# Side-chain substitutions in a minibinder against a Streptomyces RidA family protein

The target was a RidA family protein from Streptomyces, with the sequence: MTSDAVRRVQSGTPWEETFGFARAVAAGDRVLVAGTTAFKGDVLYGEGDPYEQAKVSFTSALDAIAELGLGPESVVRTRIHLSHQRDVDEVGRAHKEFFDAVRPVATVLVVDGFVDPRILVSVELEAYRGAVDS

The starting design was a minibinder of 85 residues: EYYFEVEYKYGEYYLDMYNENGRYQAYFSYAIYDGDRVILDFDAYFSDDDDDYYSYYAYSFRFILDLNTGELTLISSSKSRRRVQ

Structure prediction before any mutation:
């Protein structure tokens, strides 16, 4: 990490190093958060529990944009990937708890699965700097 | 020990597993209908006790669901250790 204007967040997971990506990137006014799951370090929170996994995932993603200077009010888009259709209502409940006051656009997709099948939920956020400024 | 509940929703079967630590969702694999009974296979995935980030147990469960009574009977289970690249 340098002291120049490059603004990115690394969480230090092996995936970031192996695949060459950042947890979050600020690009001008746009902040993008990579696919975020309920892993914190080596520990998966909420095994078998899509609601808990969603809560942890959103919390971690919001922490990443906070490191880039933005709060949840700046989130304009969420994307949610699920391994199972039955989980949509529980994950939607978590989304509402975090974003009912913010109301970002949202996409929910059911996918064939994740590389680690213990993952039930992956979330991405998009935020814009100055969305609520003056 | 575990106990199990089955649900049919969205055209598929779902299996919930409960123990002293909570509720876990196993995922439907396939169903084979045999008269008034259906054979159901589910998969479940749990973290390794060794705290190995890349290892977990994969369980496969086979049940018979009696369509007349709703009775769910565990027929067999297997367990294997898997590693995520």

The site combined acidic side chains (target D42, E47, D49, D87, D89 and E90), two arginines (target R86 and R118) and surfaces suited to packing (target P50, H84, P117 and L120). The starting binder met it with several strands and loops rich in tyrosine.

All structures and binding outcomes described here were computational estimates, and none was measured. Each trial was built on the best design so far, called the reference, and compared with it. Residues belong to the binder unless marked as the target's.

## Trial 1: R23->K/Y45->E/S47->H/Q85->F

In the starting design, R23 formed a salt bridge with target E90, Y45 lay against target P117, and S47 hydrogen-bonded to target E47 and R118. The binder's Q85 only grazed target W15. The variant was predicted to bind far less tightly than the reference and was discarded. It could not be placed reliably on the target, so its contacts were unknown. Replacing a ring beside proline with a carboxylate, or crowding the serine's position, may have contributed.

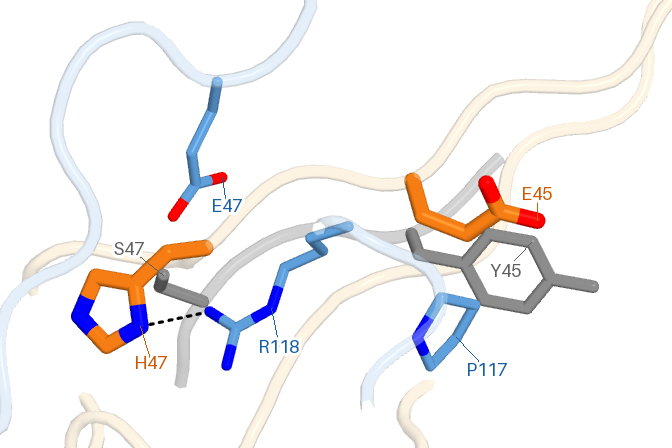
S47->H and Y45->E are shown with target E47, P117 and R118, with old side chains in gray, new ones in orange and target residues in blue. Here and below, any dashes link polar atoms that lie close in one sampled model; a bond that most other predictions lack is treated as absent in the text.

## Trial 2: Y24->R/S47->K

Y24 rested against target E47, to which S47 hydrogen-bonded through both backbone and side chain. Checked in silico, the pair looked like a downgrade and was dropped. No dependable binding arrangement emerged. Although positive charges might seem suited to a glutamate, S47 also bonded to target R118, which could have repelled a lysine.

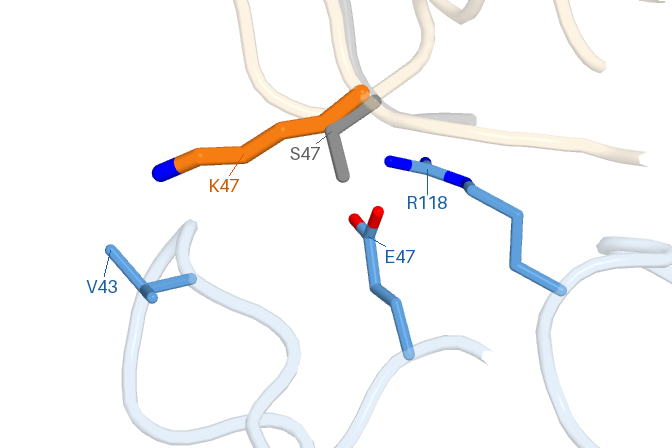
S47->K is shown with target V43, E47 and R118.

## Trial 3: F28->T

F28, in the third strand, made no persistent contact with the target. With threonine there, affinity was expected to hold roughly steady, and the reference was kept. T28 made no lasting contact either, which probably explained the tolerance.

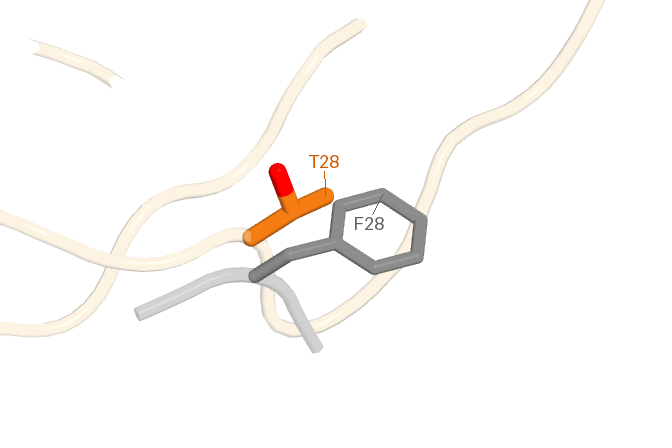
F28->T is shown, with no target residue near enough to draw.

## Trial 4: Y14->D/Y24->K

Y14, in the second strand, lay against target R86 and hydrogen-bonded to its backbone, while Y24 touched target E47. This variant was predicted to bind about as tightly as the reference and was not adopted. D14 formed a salt bridge with target R86, and K24 bonded to the backbone of target E47. New backbone hydrogen bonds appeared nearby, but Y10 lost its packing against target Q85 and R86, so gains and losses may have cancelled.

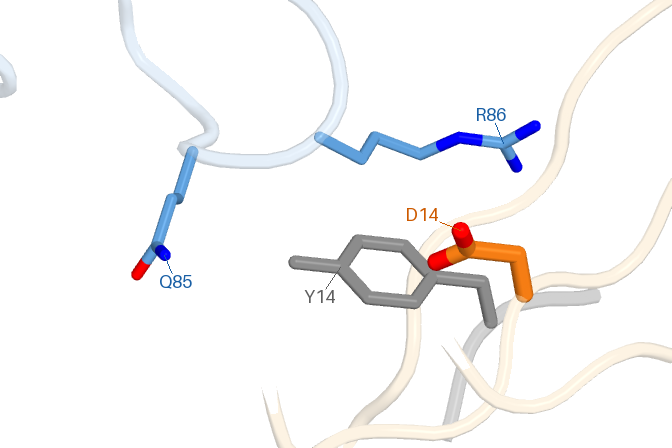
Y14->D is shown with target Q85 and R86.

## Trial 5: Q25->R/F28->T/Y53->P/Y54->K

Q25, in the third strand, touched target P50 and hydrogen-bonded to target R86 and D87, whereas F28 had no stable partner. In a loop, Y53 contacted target F39, D42 and R118, and Y54 lay against target P14. Computationally the combination looked like an upgrade, and it became the reference.

R25 formed salt bridges with target D87 and E90, and its backbone bonded to that of target G48. P53 kept the contact with target D42 and a backbone hydrogen bond to target R118, while T28 and K54 made little or no contact. Pairing with the acids plausibly outweighed repulsion from target R86, although this trial isolated no single substitution.

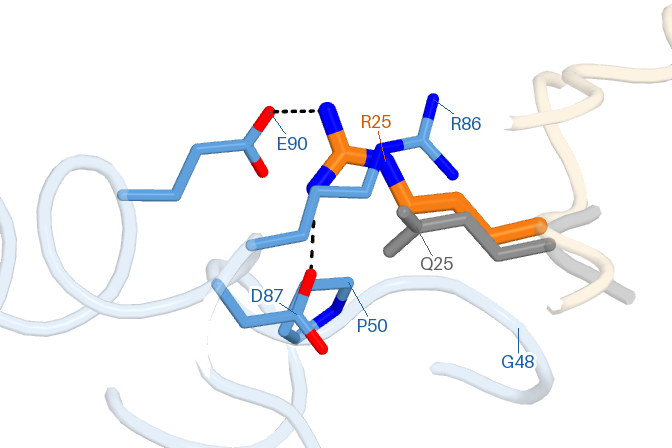
Q25->R is shown with target G48, P50, R86, D87 and E90.

## Trial 6: P53->Y/K54->N

P53 touched target D42 and bonded through its backbone to target R118, which K54 only brushed. With both replaced, affinity was expected to fall, so the reference stood. Y53 still met target D42 but lacked the backbone bond, and N54 had no lasting contact. Proline may have helped to shape the loop, although tyrosine had made the same bond in the starting design.

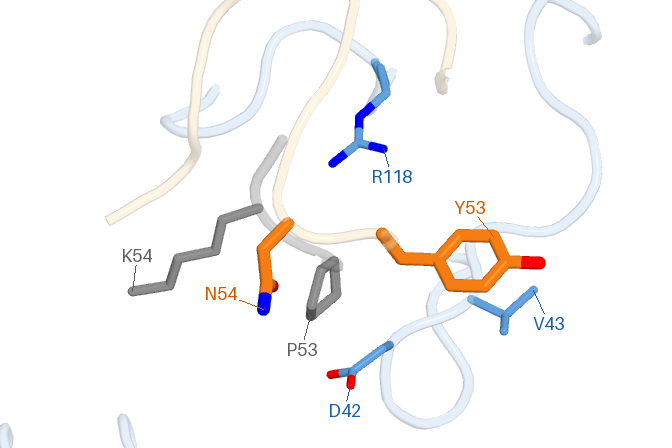
P53->Y and K54->N are shown with target D42, V43 and R118.

## Trial 7: L15->Y

L15, in the second strand, had only marginal contact with target R86. The variant was predicted to bind less tightly than the reference and was set aside. Y15 was equally peripheral, and Y10 even gained packing against target Q85 and V88. The contacts did not explain the decline.

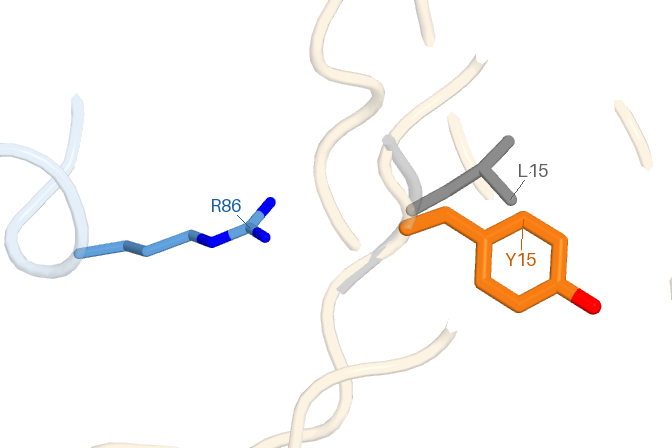
L15->Y is shown with target R86.

## Trial 8: R25->S

R25 bridged target D87 and E90, lay against target P50 and R86, and shared a backbone bond with target G48. Modelled alone, the substitution looked like a step down, and arginine was retained. S25 offered only a hydrogen bond to target R86, and P53 lost its bond to target R118. Short and uncharged, serine presumably could not replace the pairing with the acids.

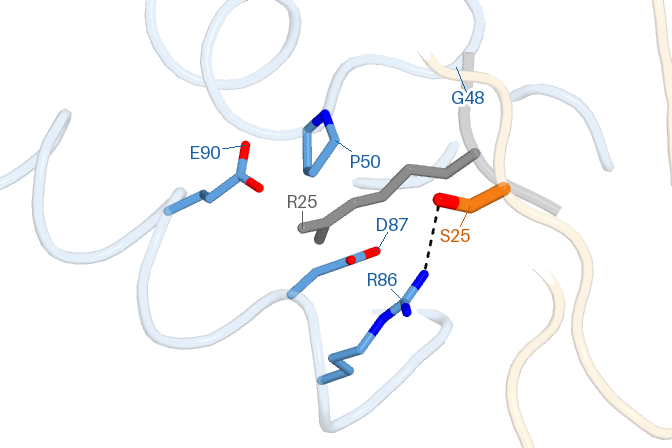
R25->S is shown with target G48, P50, R86, D87 and E90.

## Trial 9: L74->F

L74, in the sixth strand, had no sustained contact with the target. With phenylalanine in its place, affinity was expected to rise, and the substitution was carried forward. F74 also stayed out of the interface, while Y10 gained packing against target Q85 and V88. An indirect effect through the binder's fold was possible, but the contacts offered no clear explanation, since the same gains had accompanied the decline in trial 7.

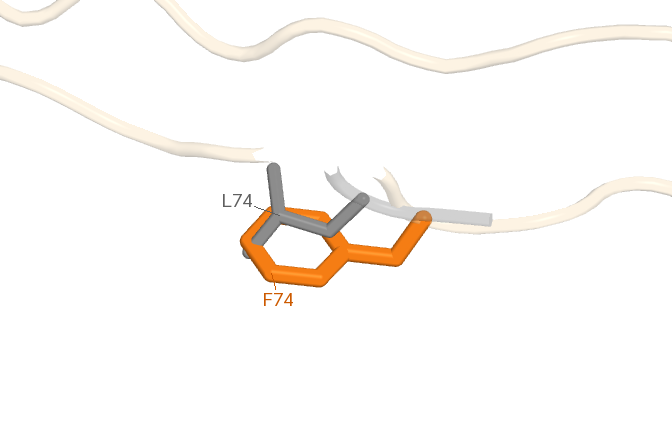
L74->F is shown, with no target residue close enough to appear.

## Trial 10: Y27->M

Y27, in the third strand, sat against target H84, D87 and L120 and hydrogen-bonded to that aspartate. The methionine variant was predicted to bind far less tightly than the reference and was rejected. M27 kept only the contact with target H84, and R23 lost a salt bridge to target D49. Tyrosine probably suited this mixed surface by combining a broad ring with a hydroxyl donor, both of which methionine lacks.

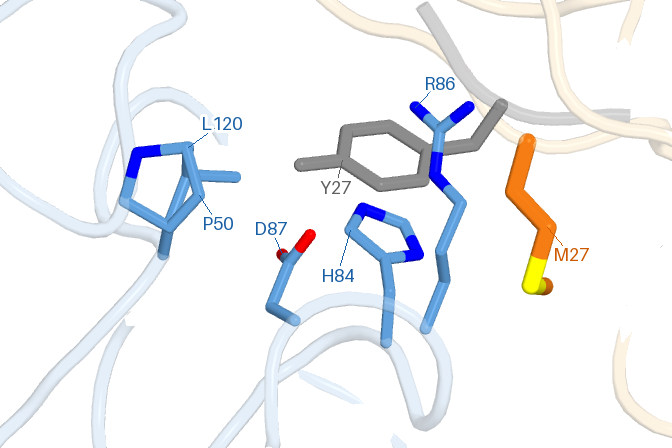
Y27->M is shown with target P50, H84, R86, D87 and L120.

## Trial 11: R25->Y/T28->R/P53->Y/K54->N

R25 paired with target D87 and E90, and P53 contacted target D42 and R118, while T28 and K54 had little or no contact. Checked in silico, the set looked like a large downgrade and was discarded. Y25 packed against target G48, H84, R86 and L120, R28 formed a salt bridge with target D112, and Y53 reached target V43 and L44. However, the salt bridges at position 25 disappeared, as did the bond from Y27 to target D87. The added contacts apparently could not compensate for the lost polar pairings.

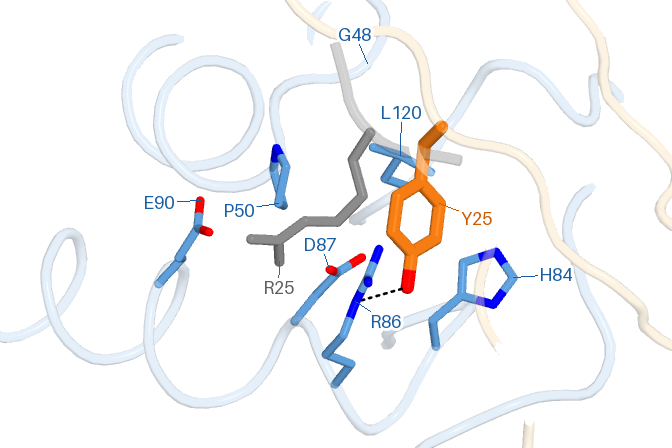
R25->Y is shown with target G48, P50, H84, R86, D87, E90 and L120.

## Trial 12: Y10->W/R25->P

The loop residue Y10 lay against target Q85, R86 and V88 and hydrogen-bonded to target D89, while R25 engaged target G48, D87 and E90. Affinity was expected to drop with these substitutions, and neither was kept. W10 touched only target Q85, P25 touched only target G48, and R23 lost its salt bridges. Proline, with neither a charge nor a backbone NH, was probably ill suited to this strand, though its effect could not be separated from the tryptophan's.

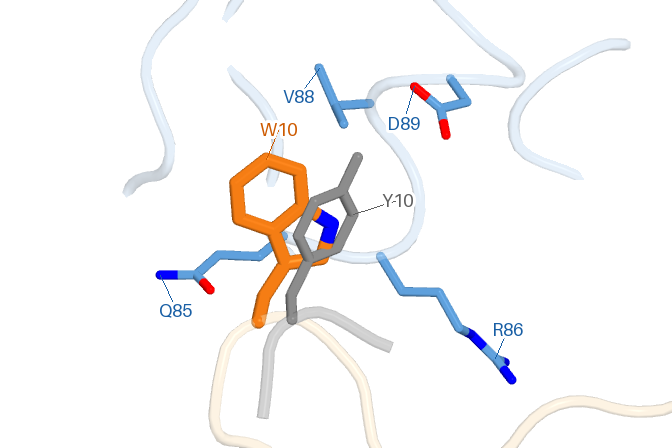
Y10->W is shown with target Q85, R86, V88 and D89.

## Trial 13: R23->G/R25->K/K54->N/Y56->F

R23 bridged target D49 and E90, and R25 bridged target D87 and E90. K54 skimmed target R118, and Y56, in the fifth strand, rested against target P117 and R118. The variant was predicted to bind less tightly, leaving the reference unchanged. G23 scarcely reached target G48, and K25 paired with target E90 but no longer with target D87. Because N54 and F56 preserved their predecessors' contacts, the loss of the arginines was the likelier cause.

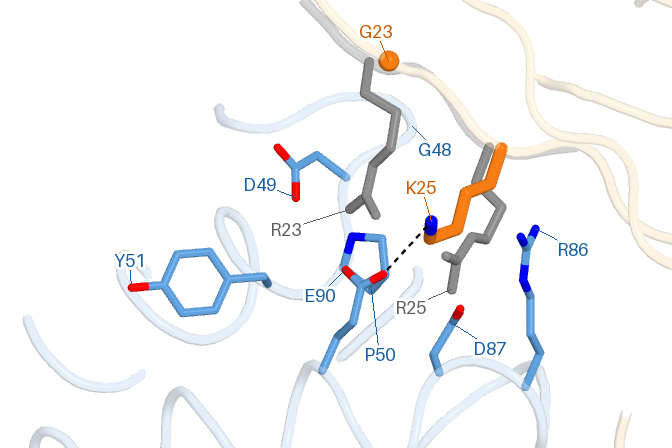
R25->K and R23->G are shown with target G48, D49, P50, Y51, R86, D87 and E90.

## Trial 14: E7->R/Y14->S

E7, in the first strand, had originally paired with target R86 but by now had no stable contact, while Y14 still lay against that arginine. In the modelling the pair looked like an upgrade, and it became the reference. S14 both touched and hydrogen-bonded to target R86, which R7 only grazed, and Y24 regained contact with target E47. A small hydroxyl side chain may have fitted well beside the arginine, but neither substitution was tested alone.

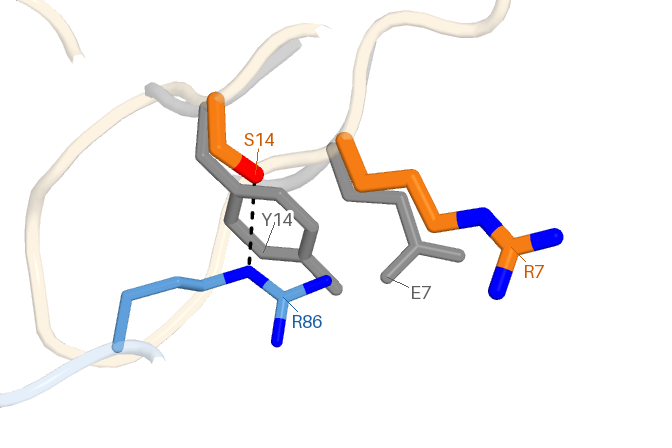
Y14->S and E7->R are shown with target R86.

## Trial 15: Y24->K

Y24, in the third strand, leaned against target E47. With lysine there, affinity was expected to fall sharply, so tyrosine stayed. K24 paired instead with target E90, residues 26 to 28 gained new contacts, and S14 lost its hydrogen bond to target R86. This suggested that the strand had shifted on the target. The same lysine had been tolerated alongside Y14->D in trial 4, so its cost seemed to depend on the surrounding sequence.

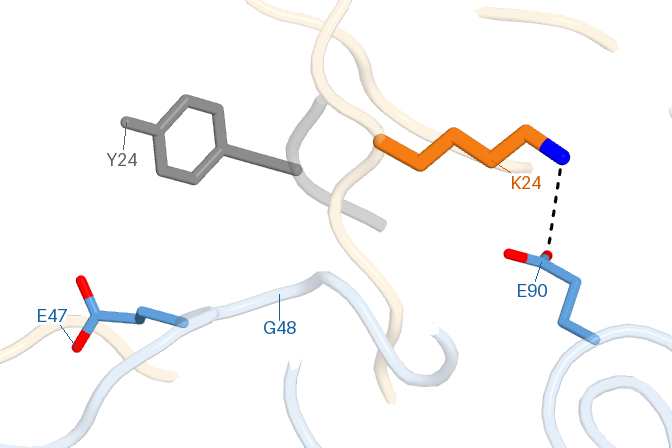
Y24->K is shown with target E47, G48 and E90.

## Trial 16: Y24->W

The same tyrosine, lying against target E47, was next replaced by tryptophan. This variant was predicted to bind about as tightly as the reference, which was retained. W24 made the same contact, suggesting that either aromatic ring could supply the packing.

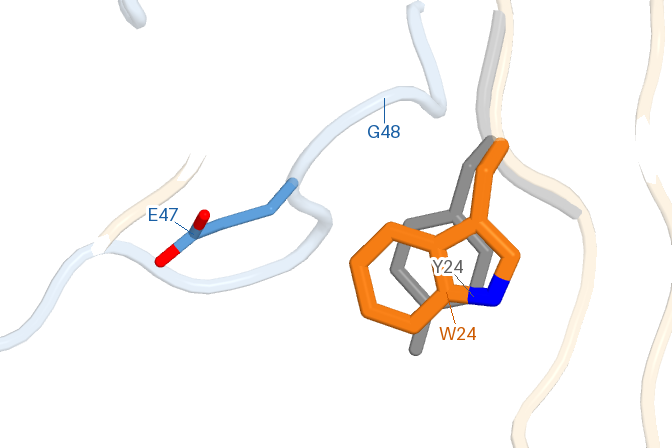
Y24->W is shown with target E47 and G48.

## Trial 17: Y27->F/Y45->G

Y27 hydrogen-bonded to target D87 and touched target H84 and L120, while Y45, in the fourth strand, covered target P117 and R118. Checked computationally, the pair looked like a severe downgrade and was dropped. No trustworthy complex was obtained. Removing the hydroxyl at position 27, the whole side chain at position 45, or both could have been responsible.

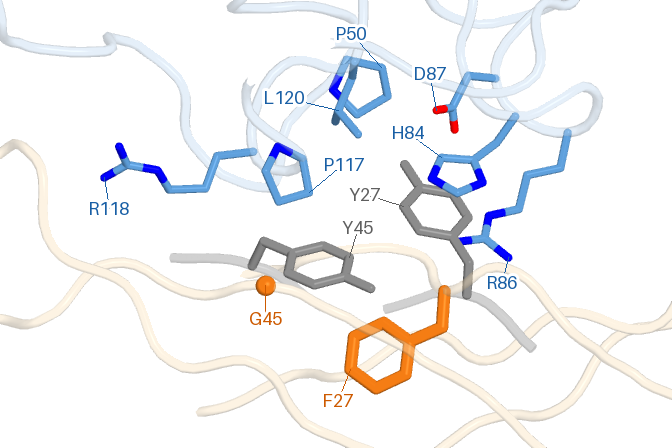
Y27->F and Y45->G are shown with target P50, H84, R86, D87, P117, R118 and L120.

## Trial 18: R23->N/R25->K/F46->Y/V84->W

R23 and R25 together paired with target D49, D87 and E90. F46 lightly touched target E47, G48 and R118, and V84, near the chain's end, sat against target V115 and D116. With all four replaced, affinity was expected to fall steeply, and the reference stood. The variant's placement was too uncertain to assign contacts. As in trial 13, both arginines were gone, and the bulky tryptophan may have added a steric cost.

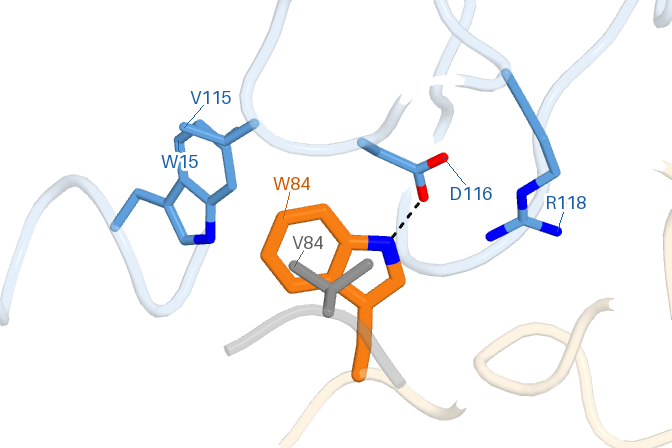
V84->W is shown with target W15, V115, D116 and R118.

## The final design and what the predictions favored

The best design came from trial 14 and carried E7->R/Y14->S/Q25->R/F28->T/Y53->P/Y54->K/L74->F. It was predicted to bind far better than the starting design, through a confidently modelled interface.

Its sequence was: EYYFEVRYKYGEYSLDMYNENGRYRAYTSYAIYDGDRVILDFDAYFSDDDDDPKSYYAYSFRFILDLNTGELTFISSSKSRRRVQ

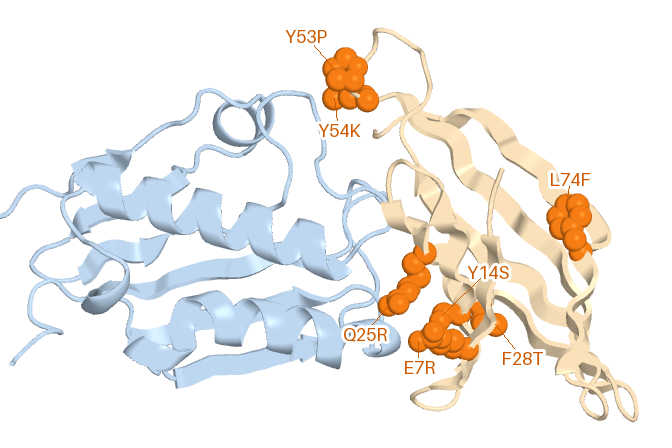
The whole final complex is shown with the target in pale blue, the binder in pale orange and the side chains that differ from the start as orange spheres.

The predictions favored an interface centered on the binder's third strand. Arginines at positions 23 and 25 spanned target D49, D87 and E90, tyrosine at 27 joined ring packing with a hydrogen bond to target D87, and tyrosine or tryptophan at 24 lay against target E47. Single substitutions supported the choices at 24, 25 and 27, whereas position 23 was only changed in combination.

The evidence for the flanking positions also came from combined substitutions. On one side, the favored design placed a small polar S14 beside target R86, with K9 and Y10 engaging target D89. On the other, aromatic Y45 and Y56 covered target P117 and R118, compact S47 bonded to target E47 and R118, P53 met target D42, and V84 rested against target V115 and D116. Away from the interface, phenylalanine was preferred to leucine at 74, and leucine to tyrosine at 15, for reasons the contacts did not reveal.

The predictions disfavored designs that gave up either central arginine, replaced Y27, removed the ring at 45 or enlarged the side chain at 47. Nor did they reward positive charge or extra packing indiscriminately, since both accompanied large declines when established polar contacts were lost.